# Minibinder design against a phasin domain-containing protein from Betaproteobacteria

Target sequence: MSNQVSFNPESYQKYVSDIRKLVSNINEINQKIISSNQDYATESYKAYEEHMQALMSSKNPMDYFNINRRYVQESSSRFQRLLTKRYSLFDELSKKLMDQNNIMFLFPQQIQDAILKFRQSGKMDMLNPDLWSKFTNMLTNRV

Starting binder sequence: MSMKEEMKEAAGELVNQVVNNVIMLMAPIPGLSKEALEKIAEIAKKVAKKAVKEAEKIIDENE

Here is the predicted structure of the unmutated complex.
């Protein structure tokens, strides 16, 4: 199936308009990613400060262990919420891209493949360190 | 600005935004440092330049 687009003035204008609308939508997702990262950093710093205050006020070894256990549990929960948010944002991104049929040829094949695999499985294999390394090497090895 | 130039500009901006998003979402550890964000932006710009060149070839072949 051909991925080529017929181009006359009206086709160019519609294509540009559709892409610019998509850019606006993708920028909103970008803002959500940045906000999520900032929220995680802020919450982590606050949790660390509260943890240190609790340790300084500890009066016995059992309190010390319980305080540390609570901090580990809360930190794990906070990280899991971050990962859940990342999956949600990638789902939103992939949906926006797949809804626009004639723009996928603009992206590296690895991004196209990752979007398709995510849509099929609902899992973000892209968080795999091996895939991340392969992806970043492909993106950085050229001028 | 010609229609081709507008299309290339739009395509470049789209790819830049998407690559930036994908890199930030794929990072095993959140890249919150200023240096990490700058590296991500540089990679996204390089990929966007490649995408613009590819789009230009396809447009020229269909003219």
């Amino acid at each position: 199936m051909s991925n080529q687009v017929s181009f006359n003035p009206e086709s160019y204008q519609k294509y540009v308009s559709d892409i610019r609308k998509l850019v606006s939508n993708i920028n909103e997702i970008n803002q959500k990613i940045i906000s999520s990262n900032q929220d995680y950093a802020t919450e982590s710093y606050k949790a660390y400060e509260e943890h240190m205050q609790a340790l300084m006020s500890s009066k016995n070894p059992m309190d010390y262990f319980n305080i540390n256990r609570r901090y580990v549990q809360e930190s794990s929960s906070r990280f899991q919420r971050l990962l859940t948010k990342r999956y949600s944002l990638f789902d939103e991104l992939s949906k926006k891209l797949m809804d626009q049929n004639n723009i996928m040829f603009l992206f590296p094949q690895q991004i196209q493949d990752a979007i398709l695999k995510f849509r099929q499985s609902g899992k973000m294999d892209m968080l795999n360190p091996d895939l991340w390394s392969k992806f970043t090497n492909m993106l950085t090895n050229r001028v | 600005m010609s229609m081709k130039e507008e299309m290339k500009e739009a395509a470049g901006e789209l790819v830049n935004q998407v690559v930036n998003n994908v890199i930030m979402l794929m990072a095993p550890i959140p890249g919150l440092s200023k240096e990490a964000l700058e590296k991500i932006a540089e990679i996204a710009k390089k990929v966007a330049k490649k995408a613009v060149k590819e789009a230009e070839k396809i447009i020229d072949e269909n003219e």

All structures here, and every gain, loss or tie between designs, were computed rather than measured.

## The binder helices near target I19 and F105

Step 1 made two substitutions in the binder, L14→Y in the first helix and I58→V in the second. L14 had sat among target I19, L22, V23, I103 and F107, and I58 had rested against target F105. The pair came out behind in the prediction, and the starting design remained the current lead. The variant could not be placed reliably on the target. A bulky, polar-tipped tyrosine may fit poorly in the hydrophobic space around L14, though neither substitution was tested alone.

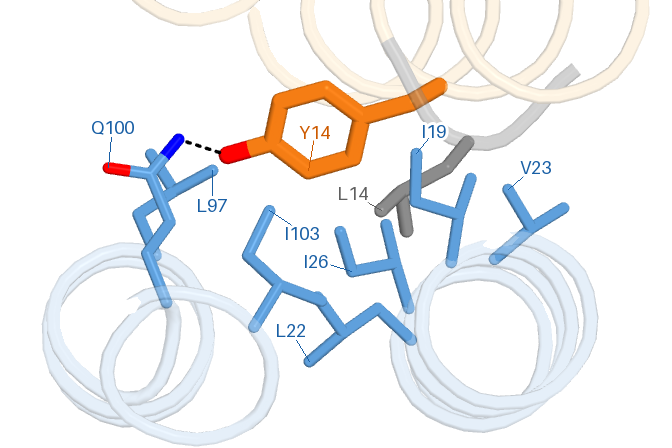
L14→Y among target I19, L22, V23, I26, L97, Q100 and I103, with the old side chain gray, the new one orange and the target's residues blue. The close-ups each come from a single predicted structure, whose polar contacts are dashed; some don't hold up in repeat predictions, and the text doesn't count them.

Step 2 tried I58→E, again replacing the isoleucine beside target F105. This came out ahead in the prediction and became the current lead. E58 made no consistent contact with the target, while binder V22 picked up target F90. Glutamate may suit a partly exposed helix position, but the contacts do not clearly explain the gain.

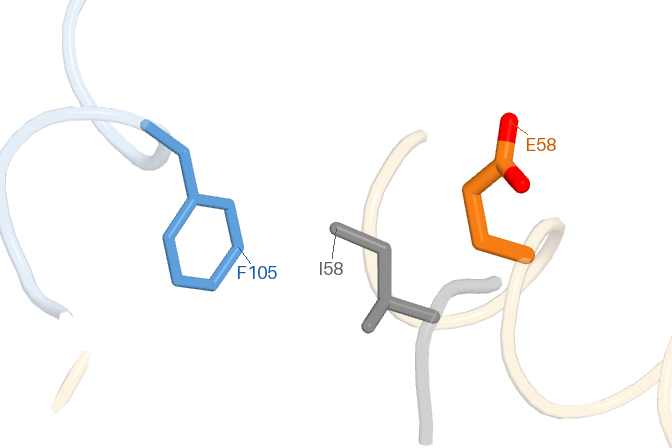
I58→E beside target F105.

## The binder loop and the approach to it

In step 3, P30→A replaced a loop proline that had touched target Y40 and L82. The prediction was essentially level, so the current lead was retained. A30 kept neither contact, but binder I29 reached target F79, which may have offset the loss.

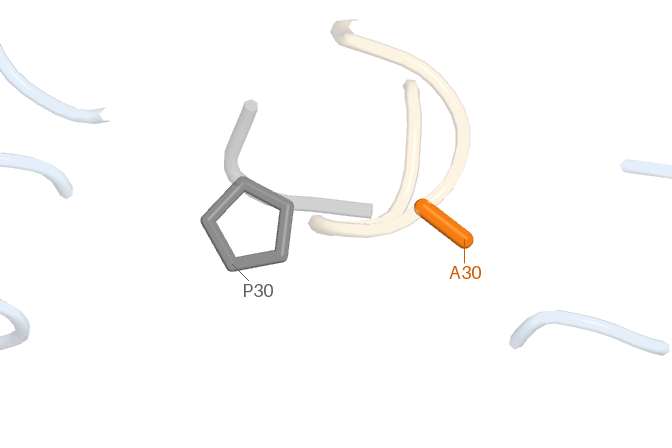
P30→A, with the old binder laid onto the new pose and no target residue close enough to be drawn.

Step 4, P28→V, changed the loop proline that lay against target L127, P129 and W132. The variant fell far behind in the prediction and was dropped. No dependable binding arrangement emerged. Proline restrains the backbone and offers a compact ring to aromatics such as tryptophan, and valine probably reproduced neither feature.

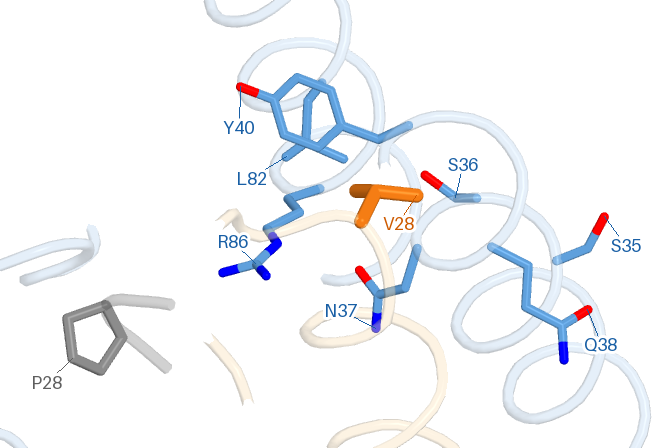
P28→V near target N37, Y40, L82 and R86, with the variant laid onto the earlier design's pose.

Step 5 combined N21→Q in the first helix with I29→H in the loop. N21 had hydrogen-bonded to the backbone of target I26 and touched target N30 and I33, while binder I29 had bonded through its backbone to target R86. Together the substitutions were expected to help, and both entered the current lead. Both hydrogen bonds survived, and the longer Q21 also reached target I29 and L93. Elsewhere, binder M3 met target Q13, and binder K50 bonded to the backbone of target R142. The interface broadened, but this step could not separate the two contributions.

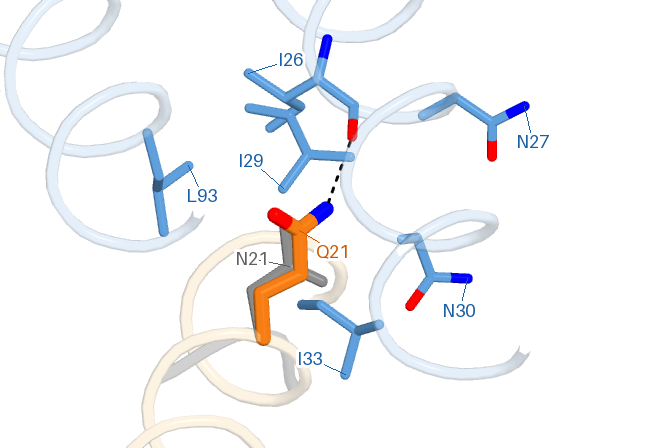
N21→Q among target I26, N27, I29, N30, I33 and L93.

## Along the two binder helices

Step 6 paired A11→G in the first helix with I43→N in the second. A11 had touched target L106, and I43 had lain against target T136 and L139. The prediction put this pair far behind, leaving the current lead in place. G11 only grazed target I19, and N43 had no lasting partner. Binder E6 and E9 lost their salt bridges to target R20, and binder V22 lost target F90. Glycine tends to loosen a helix and asparagine is a poor match for a leucine surface, so either could have contributed.

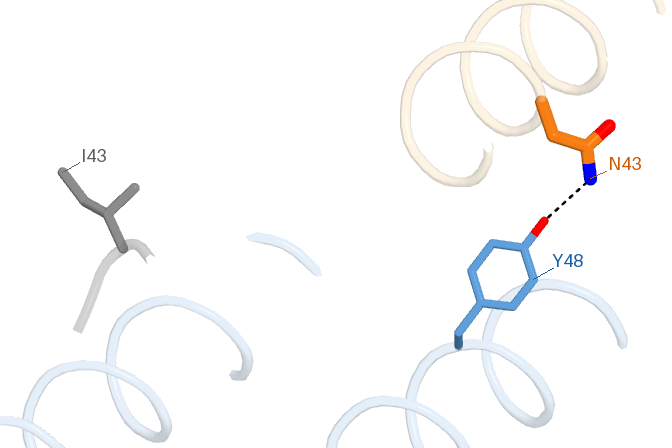
I43→N near target Y48, with the old binder laid onto the new pose.

Step 7 brought together M3→L and I43→D. M3, near the binder's N-terminus, had contacted target P9, Y12 and Q13, and I43 had met target T136 and L139. These substitutions were expected to hurt badly and were not kept. L3 preserved the methionine's partners, whereas D43 merely brushed target L139 and V143. Binder V19 gained target P108, but binder V22 lost target F90, and binder I23 lost its backbone bond to target W132 and its contact with T136. Steps 6 and 7 both put a polar side chain at position 43, making that the likelier cause, although it was never isolated.

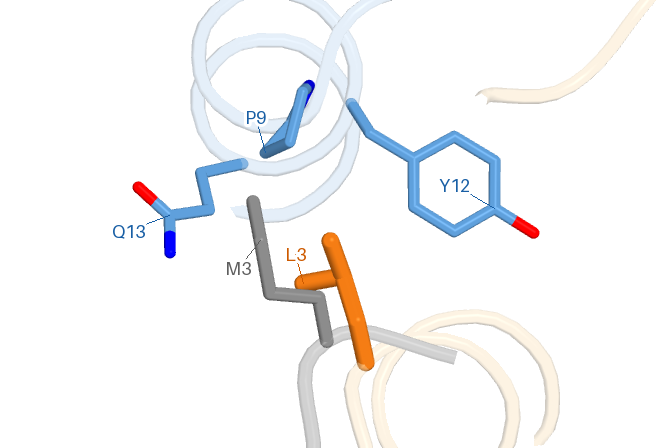
M3→L beside target P9, Y12 and Q13.

Step 8 made E13→R and L25→I, both in the first helix. E13 had touched target V23, and L25 had nestled among target I33, R86, L89 and F90. The result was a computed tie, and the current lead stood. R13 still met V23, and I25 kept the leucine's partners while adding target M124 and a backbone bond to R86. Binder Q17 bonded to the backbone of target V23 and binder M26 reached target F90, but the bond from binder K50 to target R142 disappeared. Each replacement apparently did much the same job as the original.

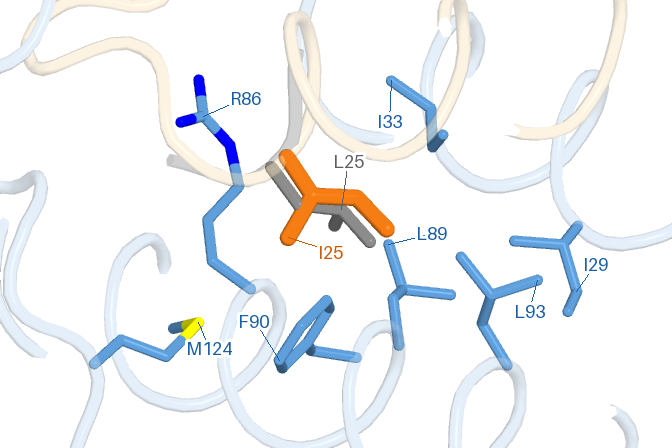
L25→I among target I29, I33, R86, L89, F90, L93 and M124.

In step 9, A10→I enlarged a first-helix residue that had faced target I19. It came out far behind in the prediction and was discarded. I10 touched target I19, R20 and V23, and binder E6 gained target V16, but binder E9 lost its salt bridge to R20. The branched side chain may have crowded a spot where the helices lay close together, so extra contacts did not mean a better fit.

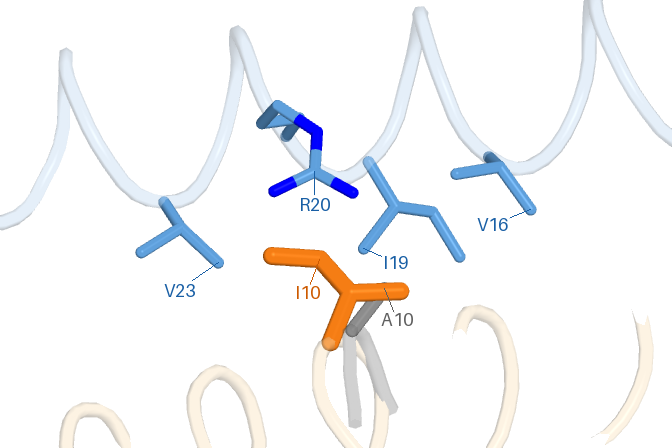
A10→I against target V16, I19, R20 and V23.

## The loop and the polar residues of the first helix

Step 10 tried P30→S at the loop proline next to target Y40 and L82. A large setback in the prediction ruled it out, and the variant's position on the target was uncertain. Since alanine had been tolerated in an earlier lead, losing the ring seems an insufficient explanation. Serine's hydroxyl may have suited these largely nonpolar neighbours poorly.

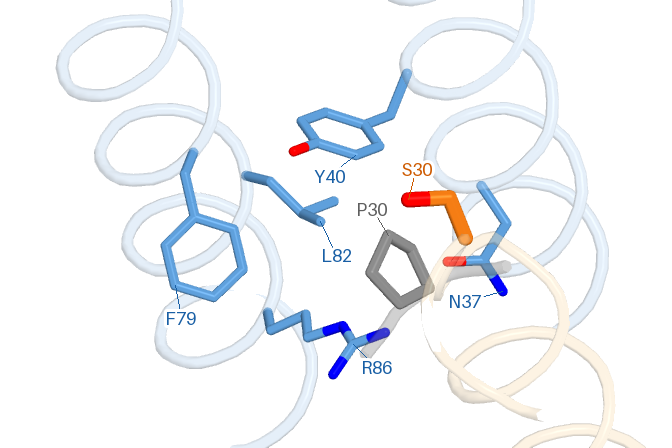
P30→S near target N37, Y40, F79, L82 and R86, with the variant laid onto the earlier design's pose.

Step 11, E6→R, reversed the charge of a residue that had formed a salt bridge with target R20. This was expected to hurt severely, so E6 stayed. No reliable complex was obtained, plausibly because attraction to the target's arginine had turned into repulsion.

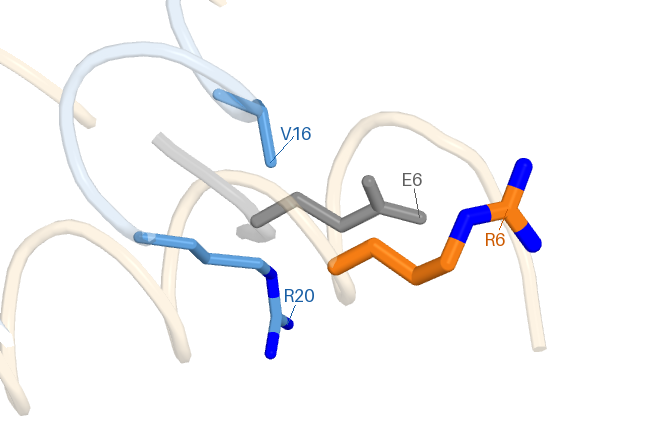
E6→R near target V16 and R20.

Step 12 restored asparagine with Q21→N. Q21 had bonded to the backbone of target I26 and touched target I29, N30, I33 and L93. The prediction barely moved, and the current lead kept glutamine. N21 held the hydrogen bond but gave up target I29 and L93, and binder K50 lost its bond to target R142. Either amide therefore seemed adequate, which suggests that the gain in step 5 owed more to H29 than to glutamine's reach.

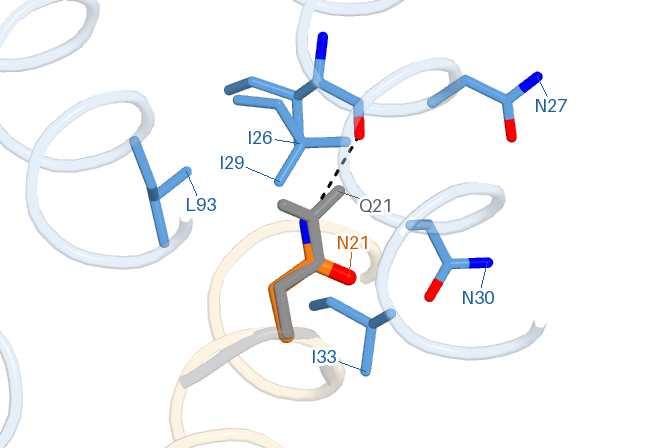
Q21→N among target I26, N27, I29, N30, I33 and L93.

Step 13 introduced E13→W, where the glutamate had touched target V23. The variant landed far behind in the prediction and was set aside. It lacked a trustworthy placement on the target. Arginine had been accepted here in step 8, so tryptophan's rigid, hydrophobic bulk is a likelier problem than the loss of negative charge.

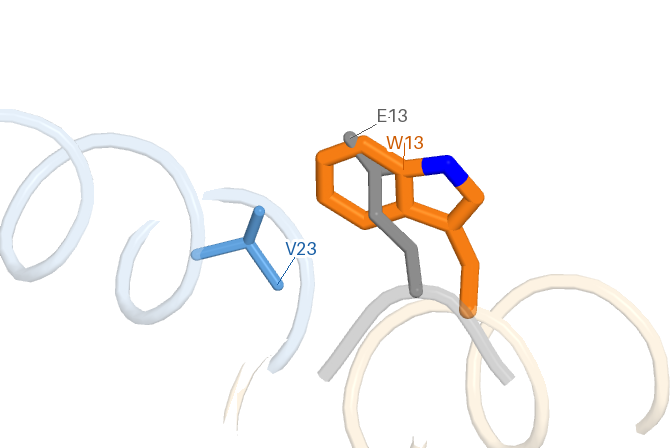
E13→W next to target V23, with the variant laid onto the earlier design's pose.

## Hydrophobic and aromatic patches on the target

Step 14 joined E9→S with V22→I in the first helix. E9 had made a salt bridge to target R20, and V22 had contacted target F90, I111 and F135. The prediction placed the pair ahead, and it became the current lead. S9 hydrogen-bonded to R20, while I22 kept the valine's partners and added target L93 and I115. Binder A10 also met R20, and binder K50 lost its bond to target R142. Isoleucine's extra carbon may have filled the hydrophobic pocket better, though serine's share is unknown. The E9 salt bridge was evidently dispensable in this combination.

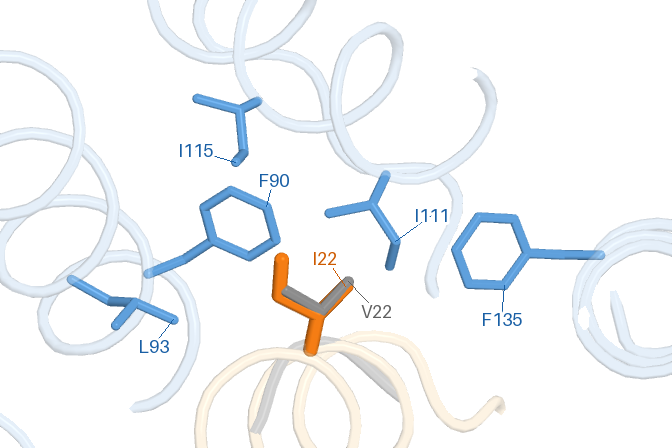
V22→I among target F90, L93, I111, I115 and F135.

In step 15, P28→F replaced the loop proline that lay against target L127, P129 and W132. It was expected to hurt greatly, and the current lead was unchanged. As with valine, no convincing bound arrangement was found. The failure of both hydrophobic replacements points to proline's shape or backbone restraint as the important feature.

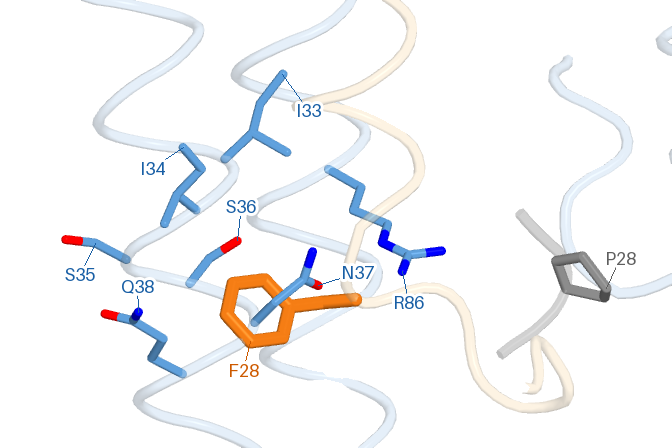
P28→F near target I33, I34, S35, S36, N37, Q38 and R86, with the variant laid onto the earlier design's pose.

Step 16 made M7→F in the first helix and K46→R in the second. M7 had rested against target Y12 and Y15, while K46 had no regular target partner. This pair came out ahead in the prediction, and both substitutions joined the current lead. Binder F7 kept the tyrosines and reached target I19 and L106, whereas R46 only skimmed target T140. Binder M3, K4 and I59 gained target V16, Y12 and Y15, respectively. Binder L14 lost target I103, and binder I43 lost target T136 and L139. An aromatic ring suits a patch of tyrosines and aliphatic residues, so phenylalanine is the more plausible contributor, though it was not tested alone.

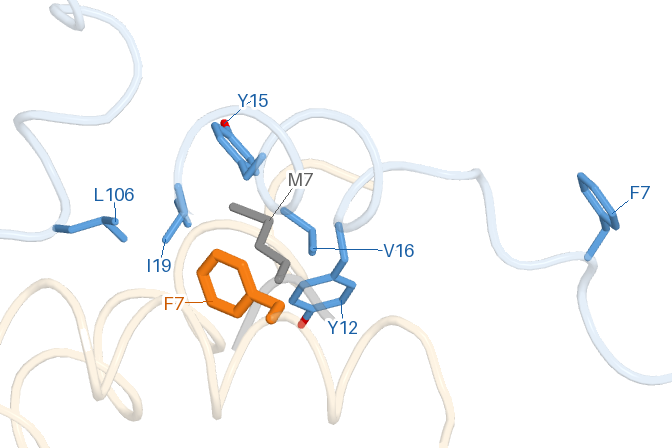
Binder M7→F with target F7, Y12, Y15, V16, I19 and L106.

## The resulting interface

The best design overall came from step 16 and carried M7→F, E9→S, N21→Q, V22→I, I29→H, K46→R and I58→E. It came out far ahead of the starting design in the prediction, with a confidently modelled interface.

Final binder sequence: MSMKEEFKSAAGELVNQVVNQIIMLMAPHPGLSKEALEKIAEIAKRVAKKAVKEAEKEIDENE

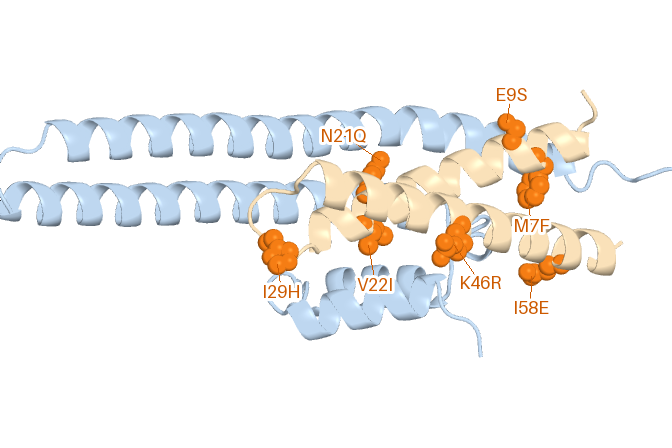
The whole final complex, with the target pale blue, the binder pale orange and the side chains that differ from the start shown as orange spheres.

## What the predictions favor for this target

The predictions favor a first helix with a continuous hydrophobic face. In the best design, binder F7 met target Y12 and Y15, binder L14 sat among target I19, L22, V23 and F107, and binder I22 filled the pocket around target F90, I111 and F135. Leucine or isoleucine served at binder position 25, beside target L89 and F90. Binder position 10 favored small alanine over isoleucine, and position 21 accepted either amide for its bond to the backbone of target I26.

In the loop, the predictions favor proline at binder position 28 against target W132, proline or alanine at 30, and probably histidine at 29, whose backbone bonded to target R86. On the second helix, they favor glutamate over isoleucine at 58 and, less certainly, a hydrophobic residue at 43. Near target R20, they favor keeping glutamate at binder position 6, while serine was acceptable at 9.

The binder substitutions to avoid are arginine at 6, isoleucine at 10, tryptophan at 13, valine or phenylalanine at 28, and serine at 30. Glycine at 11, tyrosine at 14 and asparagine or aspartate at 43 are also suspect, although each was seen only alongside another substitution.